Sequence Changes in a Minibinder Against 5-Formyltetrahydrofolate Cyclo-ligase

The target was 5-formyltetrahydrofolate cyclo-ligase from an Alphaproteobacteria bacterium.

Target sequence: MTHSGSDLTKSDLRKKYREIRDEAASNVTIASFAAARHFQGIIEIPESGVVAGYWPMRNEFDSRPLMVKLREAGHPLALPVVVGKDQPLVFKEWSPGDVLVEGGFGTQVPHASARELVPDVALVPMLAFDAEGYRLGYGGGFYDRTLAQAPMKWQTLSVGLAFAAQEAEKLPREKHDHKLHWIVTEQGTRTFV

Starting minibinder sequence: MSEEERRILREFRRDLRIAFKIFPDKYIEVAESALRERKDSPIREAMKRIYEEILEEYERRNR

A model of the two together, with the target as the first chain:
């Protein structure tokens, strides 16, 4: 136990919030459509801006209703591809109906021939988030590495997707942890900037 | 019909079509939730008609 105060370790918090998320996921269909409605009209995306979603695994908040709606609004979509254990994610173009293939680490990814895109908006999965916009991820560090490099080239708007129950009082944070710009849940939309 | 009511019906139709693409075995849950939110609304019958139309479309394609 190394966090100041009386806080749980990251490992303990991941276990706690995995259980909370798994319980909330019984309503994922309804929640995902509600979140898509809460996104629209509030979070602005550049005209024809690229949206990097994710293909939900296990009991992750389902980004697919939102992704489909954004594609219909004219936004190219991309999905994350793991290219190495300690490497940032690469985003490859995907449209609804495209076949997905096995991509490593249990992921489903676009075909190898799909072009690489630079996202204007990234939809980010998580185990927990707090009122300051920090999140608890799954431990692989992929989104932190990826979002850290985005400010160097361009501005990628980071939007977390989660069940409202996944909000924690205060998460442990490390020096270079990425702060989300927005969070969207089935209960509404909140900015952290 | 008001512009707000037209918007609600358009969104309901779109949500159902997406649900059939992504969650075909859970489309009833989406429809029932939306209908409960509009329990006393004058557009509830229009929403039921939309649901029935889309259910028939789905059943024809996936017989």
């Amino acid at each position: 136990m190394t966090h100041s105060g009386s806080d749980l370790t990251k490992s303990d918090l991941r276990k706690k919030y995995r259980e909370i998320r798994d319980e909330a996921a019984s309503n994922v269909t309804i929640a995902s459509f509600a979140a898509a409605r809460h996104f629209q009209g509030i979070i602005e995306i550049p005209e024809s801006g690229v949206v990097a979603g994710y293909w939900p695994m296990r009991n992750e908040f389902d980004s697919r209703p939102l992704m489909v709606k954004l594609r219909e609004a004219g936004h190219p979509l991309a999905l994350p591809v793991v290219v190495g254990k300690d490497q940032p994610l690469v985003f490859k173009e995907w449209s609804p109906g495209d076949v997905l293939v096995e991509g490593g680490f249990g992921t489903q990814v676009p075909h190898a021939s799909a072009r690489e895109l630079v996202p204007d908006v990234a939809l980010v999965p998580m185990l927990a988030f707090d009122a300051e916009g920090y999140r608890l991820g799954y431990g692989g560090g992929f989104y932190d590495r990826t979002l850290a490099q985005a400010p160097m080239k361009w501005q990628t708007l980071s939007v977390g997707l989660a069940f409202a129950a996944q909000e924690a009082e205060k998460l442990p944070r490390e020096k270079h942890d990425h702060k989300l710009h927005w969070i969207v849940t089935e209960q509404g939309t909140r900015t952290f900037v | 019909m008001s512009e707000e009511e037209r918007r609600i019906l358009r969104e309901f139709r779109r949500d159902l079509r997406i649900a059939f693409k992504i969650f075909p075995d859970k489309y009833i849950e989406v429809a029932e939730s939306a209908l409960r939110e509009r329990k006393d609304s004058p557009i509830r019958e229009a929403m039921k008609r939309i649901y029935e139309e889309i259910l028939e479309e789905y059943e024809r394609r996936n017989r």

All structures were computed, and each change in binding reflects how a structure prediction model scored that variant's interface; nothing was measured.

1. The first variant carried the swap E11->P in helix 1 of the binder. Its predicted affinity was lower, so the starting design remained the working design. E11 had made only a light contact with the target's R37, and the variant gave no reliable placement from which to read new contacts. With so little contact to lose, the likelier problem was the helix itself, since proline fits poorly within one.

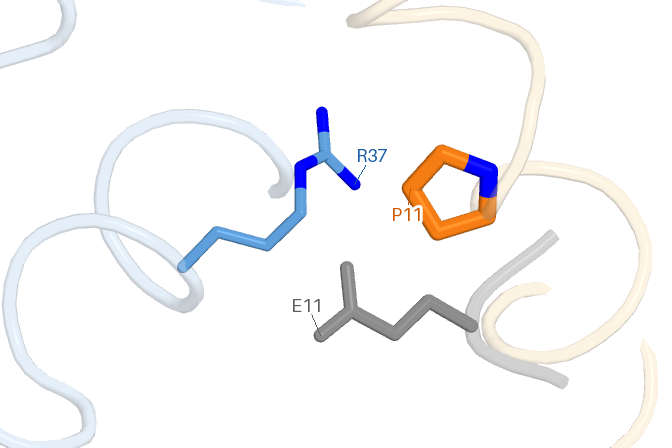
Close-up of E11->P near the target's R37, with the old side chain in gray, the new one in orange and the target's residues in blue. These views use one predicted model apiece and draw its polar contacts as dashes; the description keeps to bonds found in a majority of the models.

2. D15->I, also in helix 1, made predicted binding weaker, and the swap was dropped. In the working design, D15 lay against the target's F33 and formed salt bridges with its R37 and K69. The variant's position on the target was not predicted with confidence. A plausible reason is that isoleucine, being uncharged, could not pair with those two basic residues.

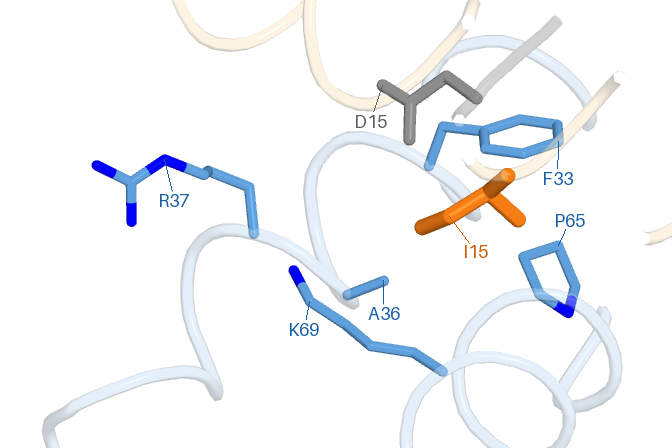
Close-up of D15->I with the target's F33, A36, R37, P65 and K69.

3. E11->L returned to the position of the first variant, this time with a residue that suits a helix. Predicted affinity was again lower, and the working design did not change. The glutamate's light contact with the target's R37 was the only one on record, and the new model was too uncertain to show what leucine did. Loss of a negative charge beside a basic residue may have contributed.

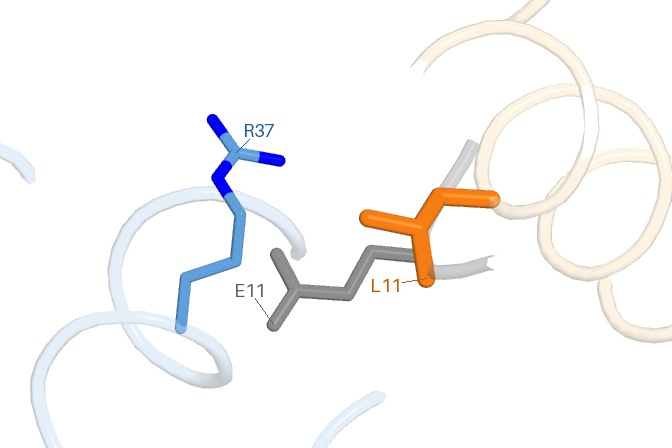
Close-up of E11->L near the target's R37.

4. Four swaps were made together: R14->Q, D15->G and I18->H in helix 1, and E29->D in helix 2. The variant was predicted to bind more weakly and was not carried forward. I18 had packed against the target's F33, P65, V68 and K69, while D15 held its salt bridges to R37 and K69; R14 and E29 made only light contacts. No dependable pose emerged. Glycine has no side chain to replace the aspartate's charge, which may have mattered, but the four effects cannot be separated.

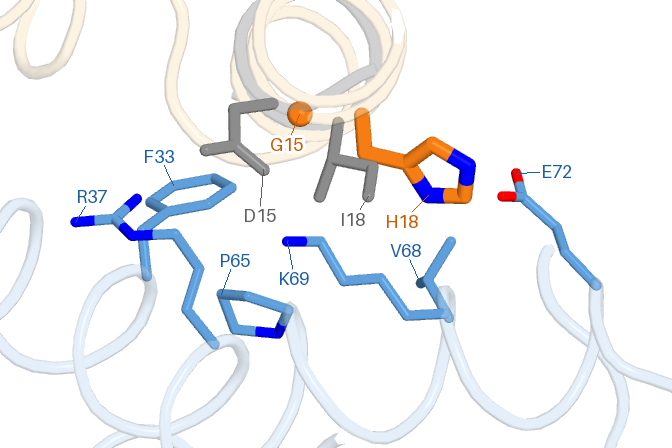
Close-up of I18->H and D15->G, laid onto the earlier design's pose, with the target's F33, R37, P65, V68, K69 and E72.

5. The next variant combined E11->R and I22->L in helix 1 with E29->D and V30->R in helix 2. Its predicted affinity was lower, and the working design stood. I22 had rested on the target's R64 and P65, and V30 on its F33, whereas E11 and E29 were only lightly engaged. The binding arrangement could not be modelled confidently. E11->R set a positive charge near the target's R37, a likely source of repulsion, though no single swap can be held responsible.

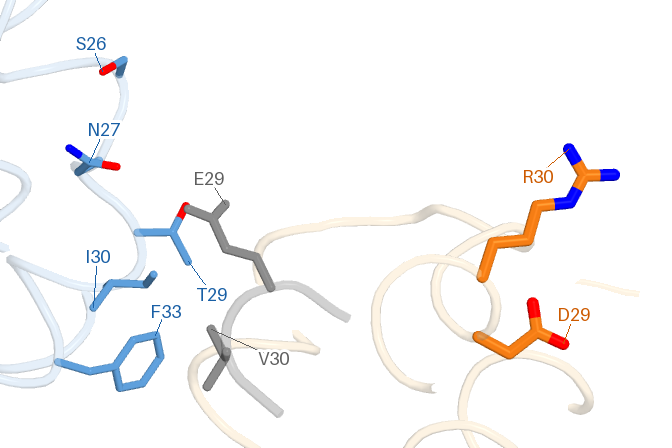
Close-up of V30->R and E29->D, laid onto the earlier design's pose, with the target's S26, N27, T29, I30 and F33.

6. R14->Q was then tested alone in helix 1. Predicted binding was far stronger, and the variant became the working design. R14 had only grazed the target's Q40, K69 and E72; Q14 packed against K69 and hydrogen-bonded to E72. Nearby, the binder's E11 now packed against R37. Removing a positive charge from beside K69 probably helped. The same swap had been present in the weaker group of paragraph 4, so its companions there probably outweighed it.

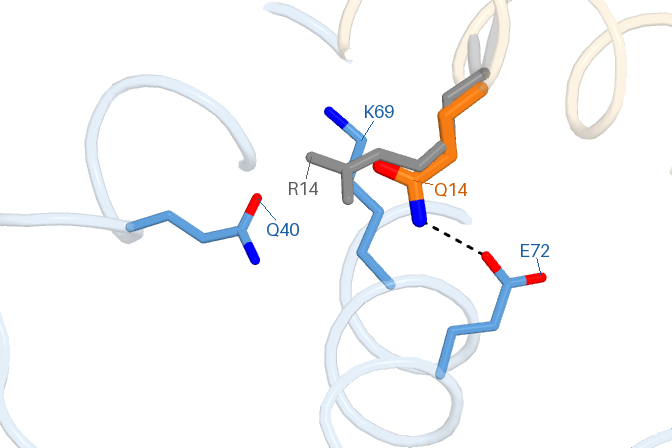
Close-up of R14->Q with the target's Q40, K69 and E72.

7. F23->L changed the loop after helix 1. The result was a much lower predicted affinity, and F23 was kept. The phenylalanine had covered the target's T29, F33 and P65, but leucine kept only F33. Q14 also lost its hydrogen bond to E72. New contacts, a salt bridge from the binder's K21 to E72 and packing of I22 on V68, did not make up the difference. Leucine is smaller and not aromatic, which probably left this patch less well filled.

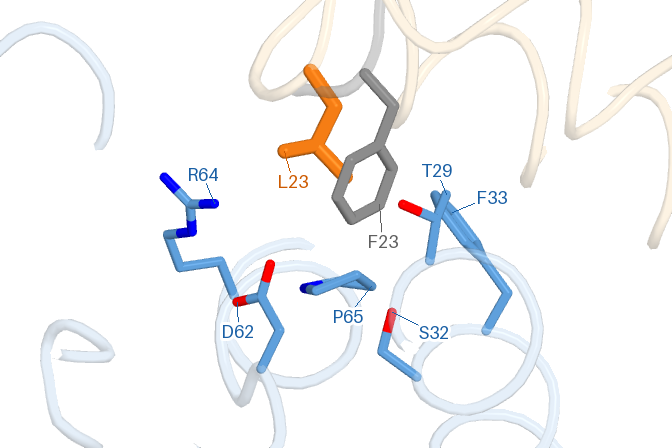
Close-up of F23->L with the target's T29, S32, F33, D62, R64 and P65.

8. E29->L, in helix 2, gave stronger predicted binding and was carried forward. The contact at the swapped position actually became lighter: E29 had packed on the target's I30, and L29 only brushed it. Elsewhere, the binder's E11 gained a salt bridge with K69. That pairing of opposite charges may account for part of the gain, which the local contact does not explain.

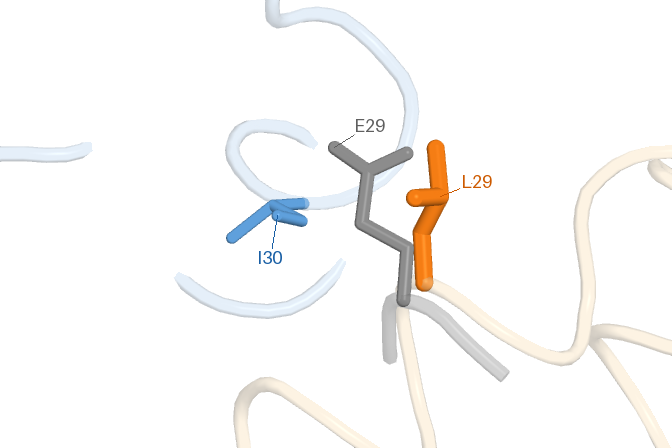
Close-up of E29->L with the target's I30.

9. This variant joined I22->V in helix 1, D25->N in the loop, R38->Y in helix 2 and E56->A in helix 3. Predicted affinity was essentially unchanged, and none of the swaps was adopted. V22 still packed on the target's R64 but no longer on P65, as might be expected of a slightly shorter side chain. The other three positions had no lasting contact with the target before or after, consistent with their having little effect.

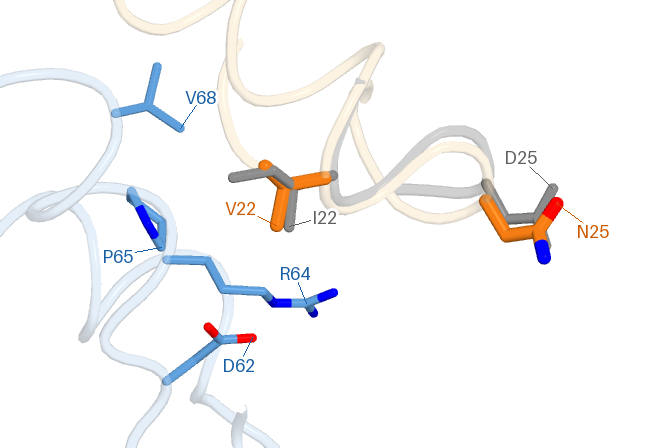
Close-up of I22->V and D25->N with the target's D62, R64, P65 and V68.

10. S33->H, in helix 2, left predicted binding about where it was, and the working design kept its serine. Both residues packed on the target's I30. The larger histidine evidently fitted there, but the model showed no additional contact from it.

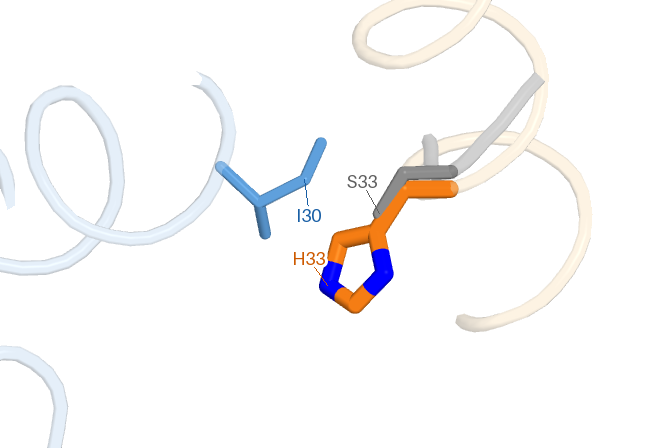
Close-up of S33->H with the target's I30.

11. Q14->R, I18->V and A19->G in helix 1 were combined with F23->L in the loop. Predicted binding was far weaker, and the group was rejected. Together these residues had covered the target's T29, F33, D62, P65, V68 and K69, with Q14 also hydrogen-bonded to E72. The new pose was too uncertain to interpret. F23->L had caused a large loss alone, so it probably contributed here; the shares of the other three remain unknown.

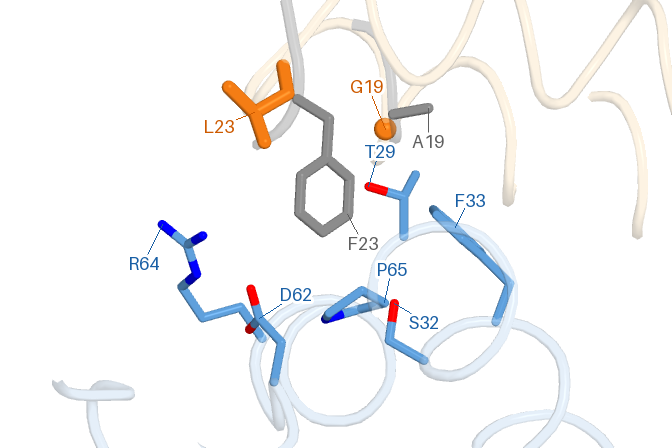
Close-up of F23->L and A19->G, laid onto the earlier design's pose, with the target's T29, S32, F33, D62, R64 and P65.

12. L29->V exchanged one hydrophobic residue for another in helix 2. Predicted affinity was lower, and L29 stayed. Valine packed on the target's I30 more firmly than leucine had, so the local contact does not explain the loss. A hydrophobic side chain was evidently not enough by itself at this position.

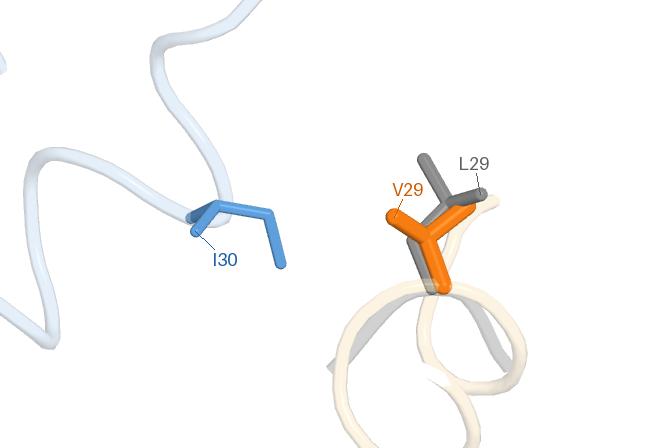
Close-up of L29->V with the target's I30.

13. F20->M, K21->M and I22->V in helix 1 were made together with S33->H in helix 2. The variant had higher predicted affinity, and all four swaps entered the working design. V22 kept the packing of I22 on the target's R64 and P65, H33 still met I30, and position 20 had no steady contact either way. The one new contact was M21 on V68, where an uncharged methionine plausibly suits a hydrophobic neighbor better than lysine. S33->H had made no difference alone, but F20->M and K21->M were never separated, so the gain belongs to the group.

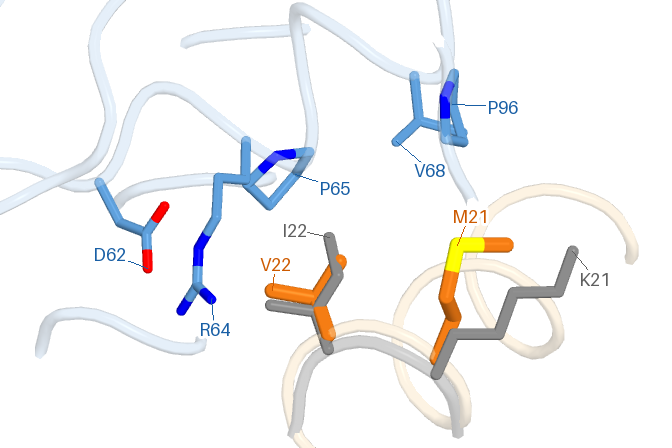
Close-up of I22->V and K21->M with the target's D62, R64, P65, V68 and P96.

14. I18->F put an aromatic ring in the middle of the helix 1 contact surface. Predicted binding was much weaker, and isoleucine was retained. I18 had packed against the target's F33, P65, V68 and K69; with phenylalanine, no trustworthy pose was found. The ring was probably too bulky for a space that isoleucine already filled.

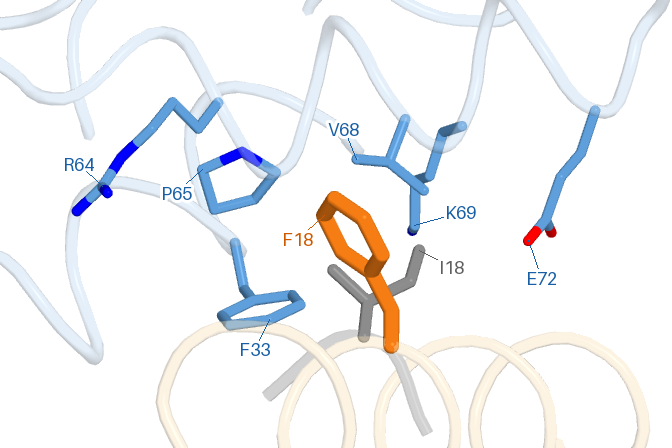
Close-up of I18->F, laid onto the earlier design's pose, with the target's F33, R64, P65, V68, K69 and E72.

15. A19->L enlarged a small residue in helix 1. The variant had lower predicted affinity and was set aside. Leucine still packed on the target's F33, as alanine had, but the binder's E11 lost both its packing on R37 and its salt bridge with K69, and Q14 no longer packed on K69. The added bulk may have shifted the helix enough to disturb these neighbors.

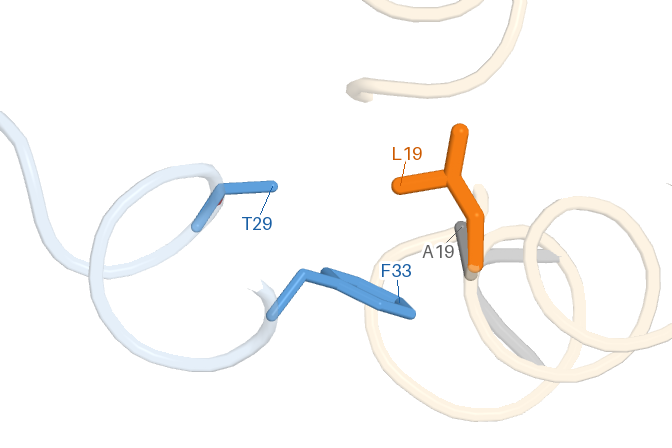
Close-up of A19->L with the target's T29 and F33.

16. K39->R, in the loop after helix 2, produced no real change in predicted affinity, and the lysine was kept. Neither residue had a steady contact with the target, and both are positively charged, so a neutral result is unsurprising.

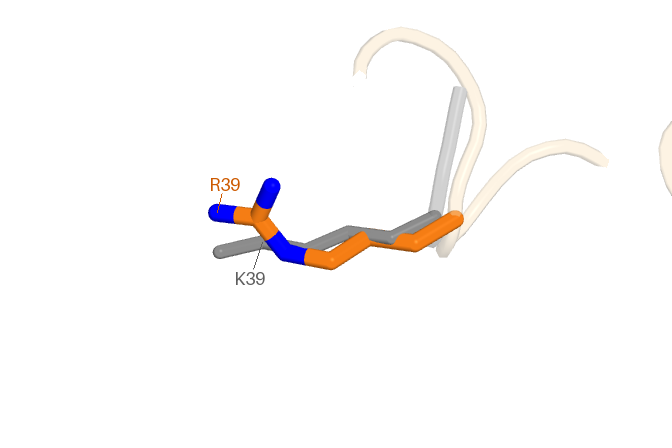
Close-up of K39->R, with no target residue close enough to be drawn.

17. E11->K, A19->E and V22->R in helix 1 were combined with V30->K in helix 2. Predicted binding was far weaker, and the working design was unchanged. E11 had paired with the target's K69 and packed on R37; A19 and V30 had packed on F33, and V22 on R64 and P65. The variant could not be placed reliably. Three of the swaps added positive charge to a surface near the basic R37, R64 and K69, so repulsion is a reasonable suspicion, but the swaps were not tested separately.

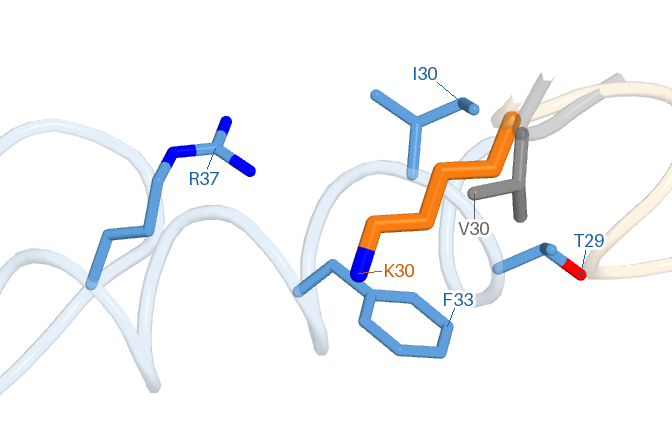
Close-up of V30->K, laid onto the earlier design's pose, with the target's T29, I30, F33 and R37.

18. The last variant carried E11->A, Q14->R and V22->T in helix 1 and F23->Q in the loop. Its predicted affinity was much lower, and it was not adopted. Polar contacts were plentiful: R14 formed a salt bridge with the target's E72 and a hydrogen bond to the backbone of K69, the backbone of T22 bonded to R64, and Q23 hydrogen-bonded to T29, S32 and D62. However, A11 had no steady contact, T22 lost P65, and Q23 lost F33 and P65. The new polar contacts probably did not replace the lost hydrophobic packing and the E11 salt bridge, though the effects cannot be divided.

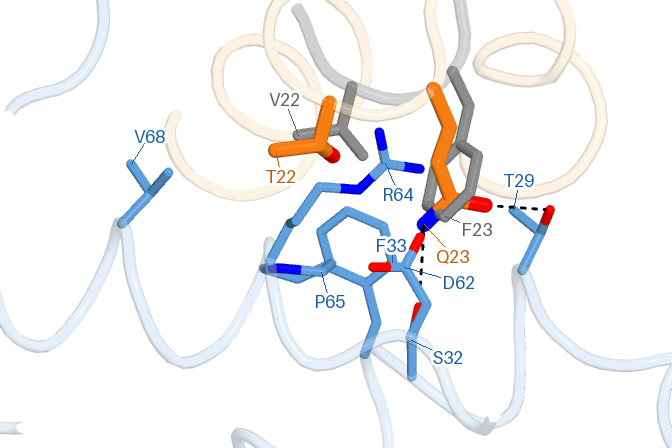
Close-up of F23->Q and V22->T with the target's T29, S32, F33, D62, R64, P65 and V68.

The best design overall was therefore the variant of paragraph 13, whose predicted affinity was far higher than that of the starting design. It combined R14->Q, F20->M, K21->M, I22->V, E29->L and S33->H.

Final minibinder sequence: MSEEERRILREFRQDLRIAMMVFPDKYILVAEHALRERKDSPIREAMKRIYEEILEEYERRNR

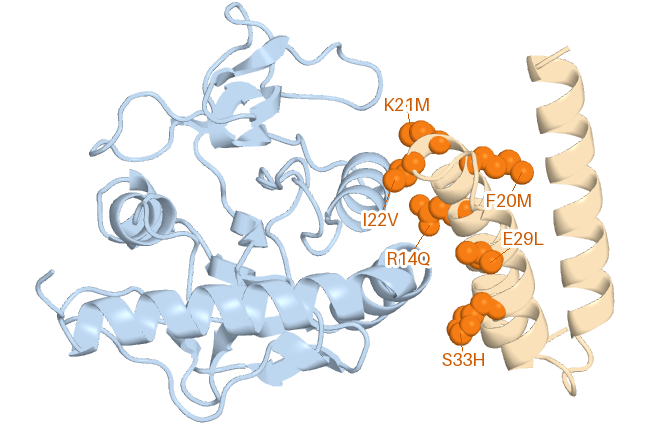
The whole final complex, with the target in pale blue, the binder in pale orange and the side chains that differ from the start as orange spheres.

The predictions favor a binder whose helix 1 meets this target with both charge and hydrophobic packing. Positions 11 and 15 should stay acidic, facing the target's basic R37 and K69: every replacement tried at either one, alone or in a group, accompanied weaker predicted binding. Position 14 favored glutamine over arginine when tested alone. Isoleucine served best at 18, where phenylalanine was costly alone and histidine and valine appeared only in weaker groups. Position 19 favored alanine, and added bulk there is best avoided. Position 22 accepted isoleucine or valine, and position 23 needed phenylalanine, since leucine alone brought a large loss.

In helix 2, leucine was favored at 29 over both glutamate and valine, for reasons the contacts leave open. Valine is the safer choice at 30, although arginine and lysine were tried there only in groups. Position 33 tolerated serine or histidine. Methionine at 21 is promising against V68, but its own effect was never isolated. The predictions also advise against proline at 11 and against counting new polar contacts as a substitute for the packing of F23 on F33 and P65.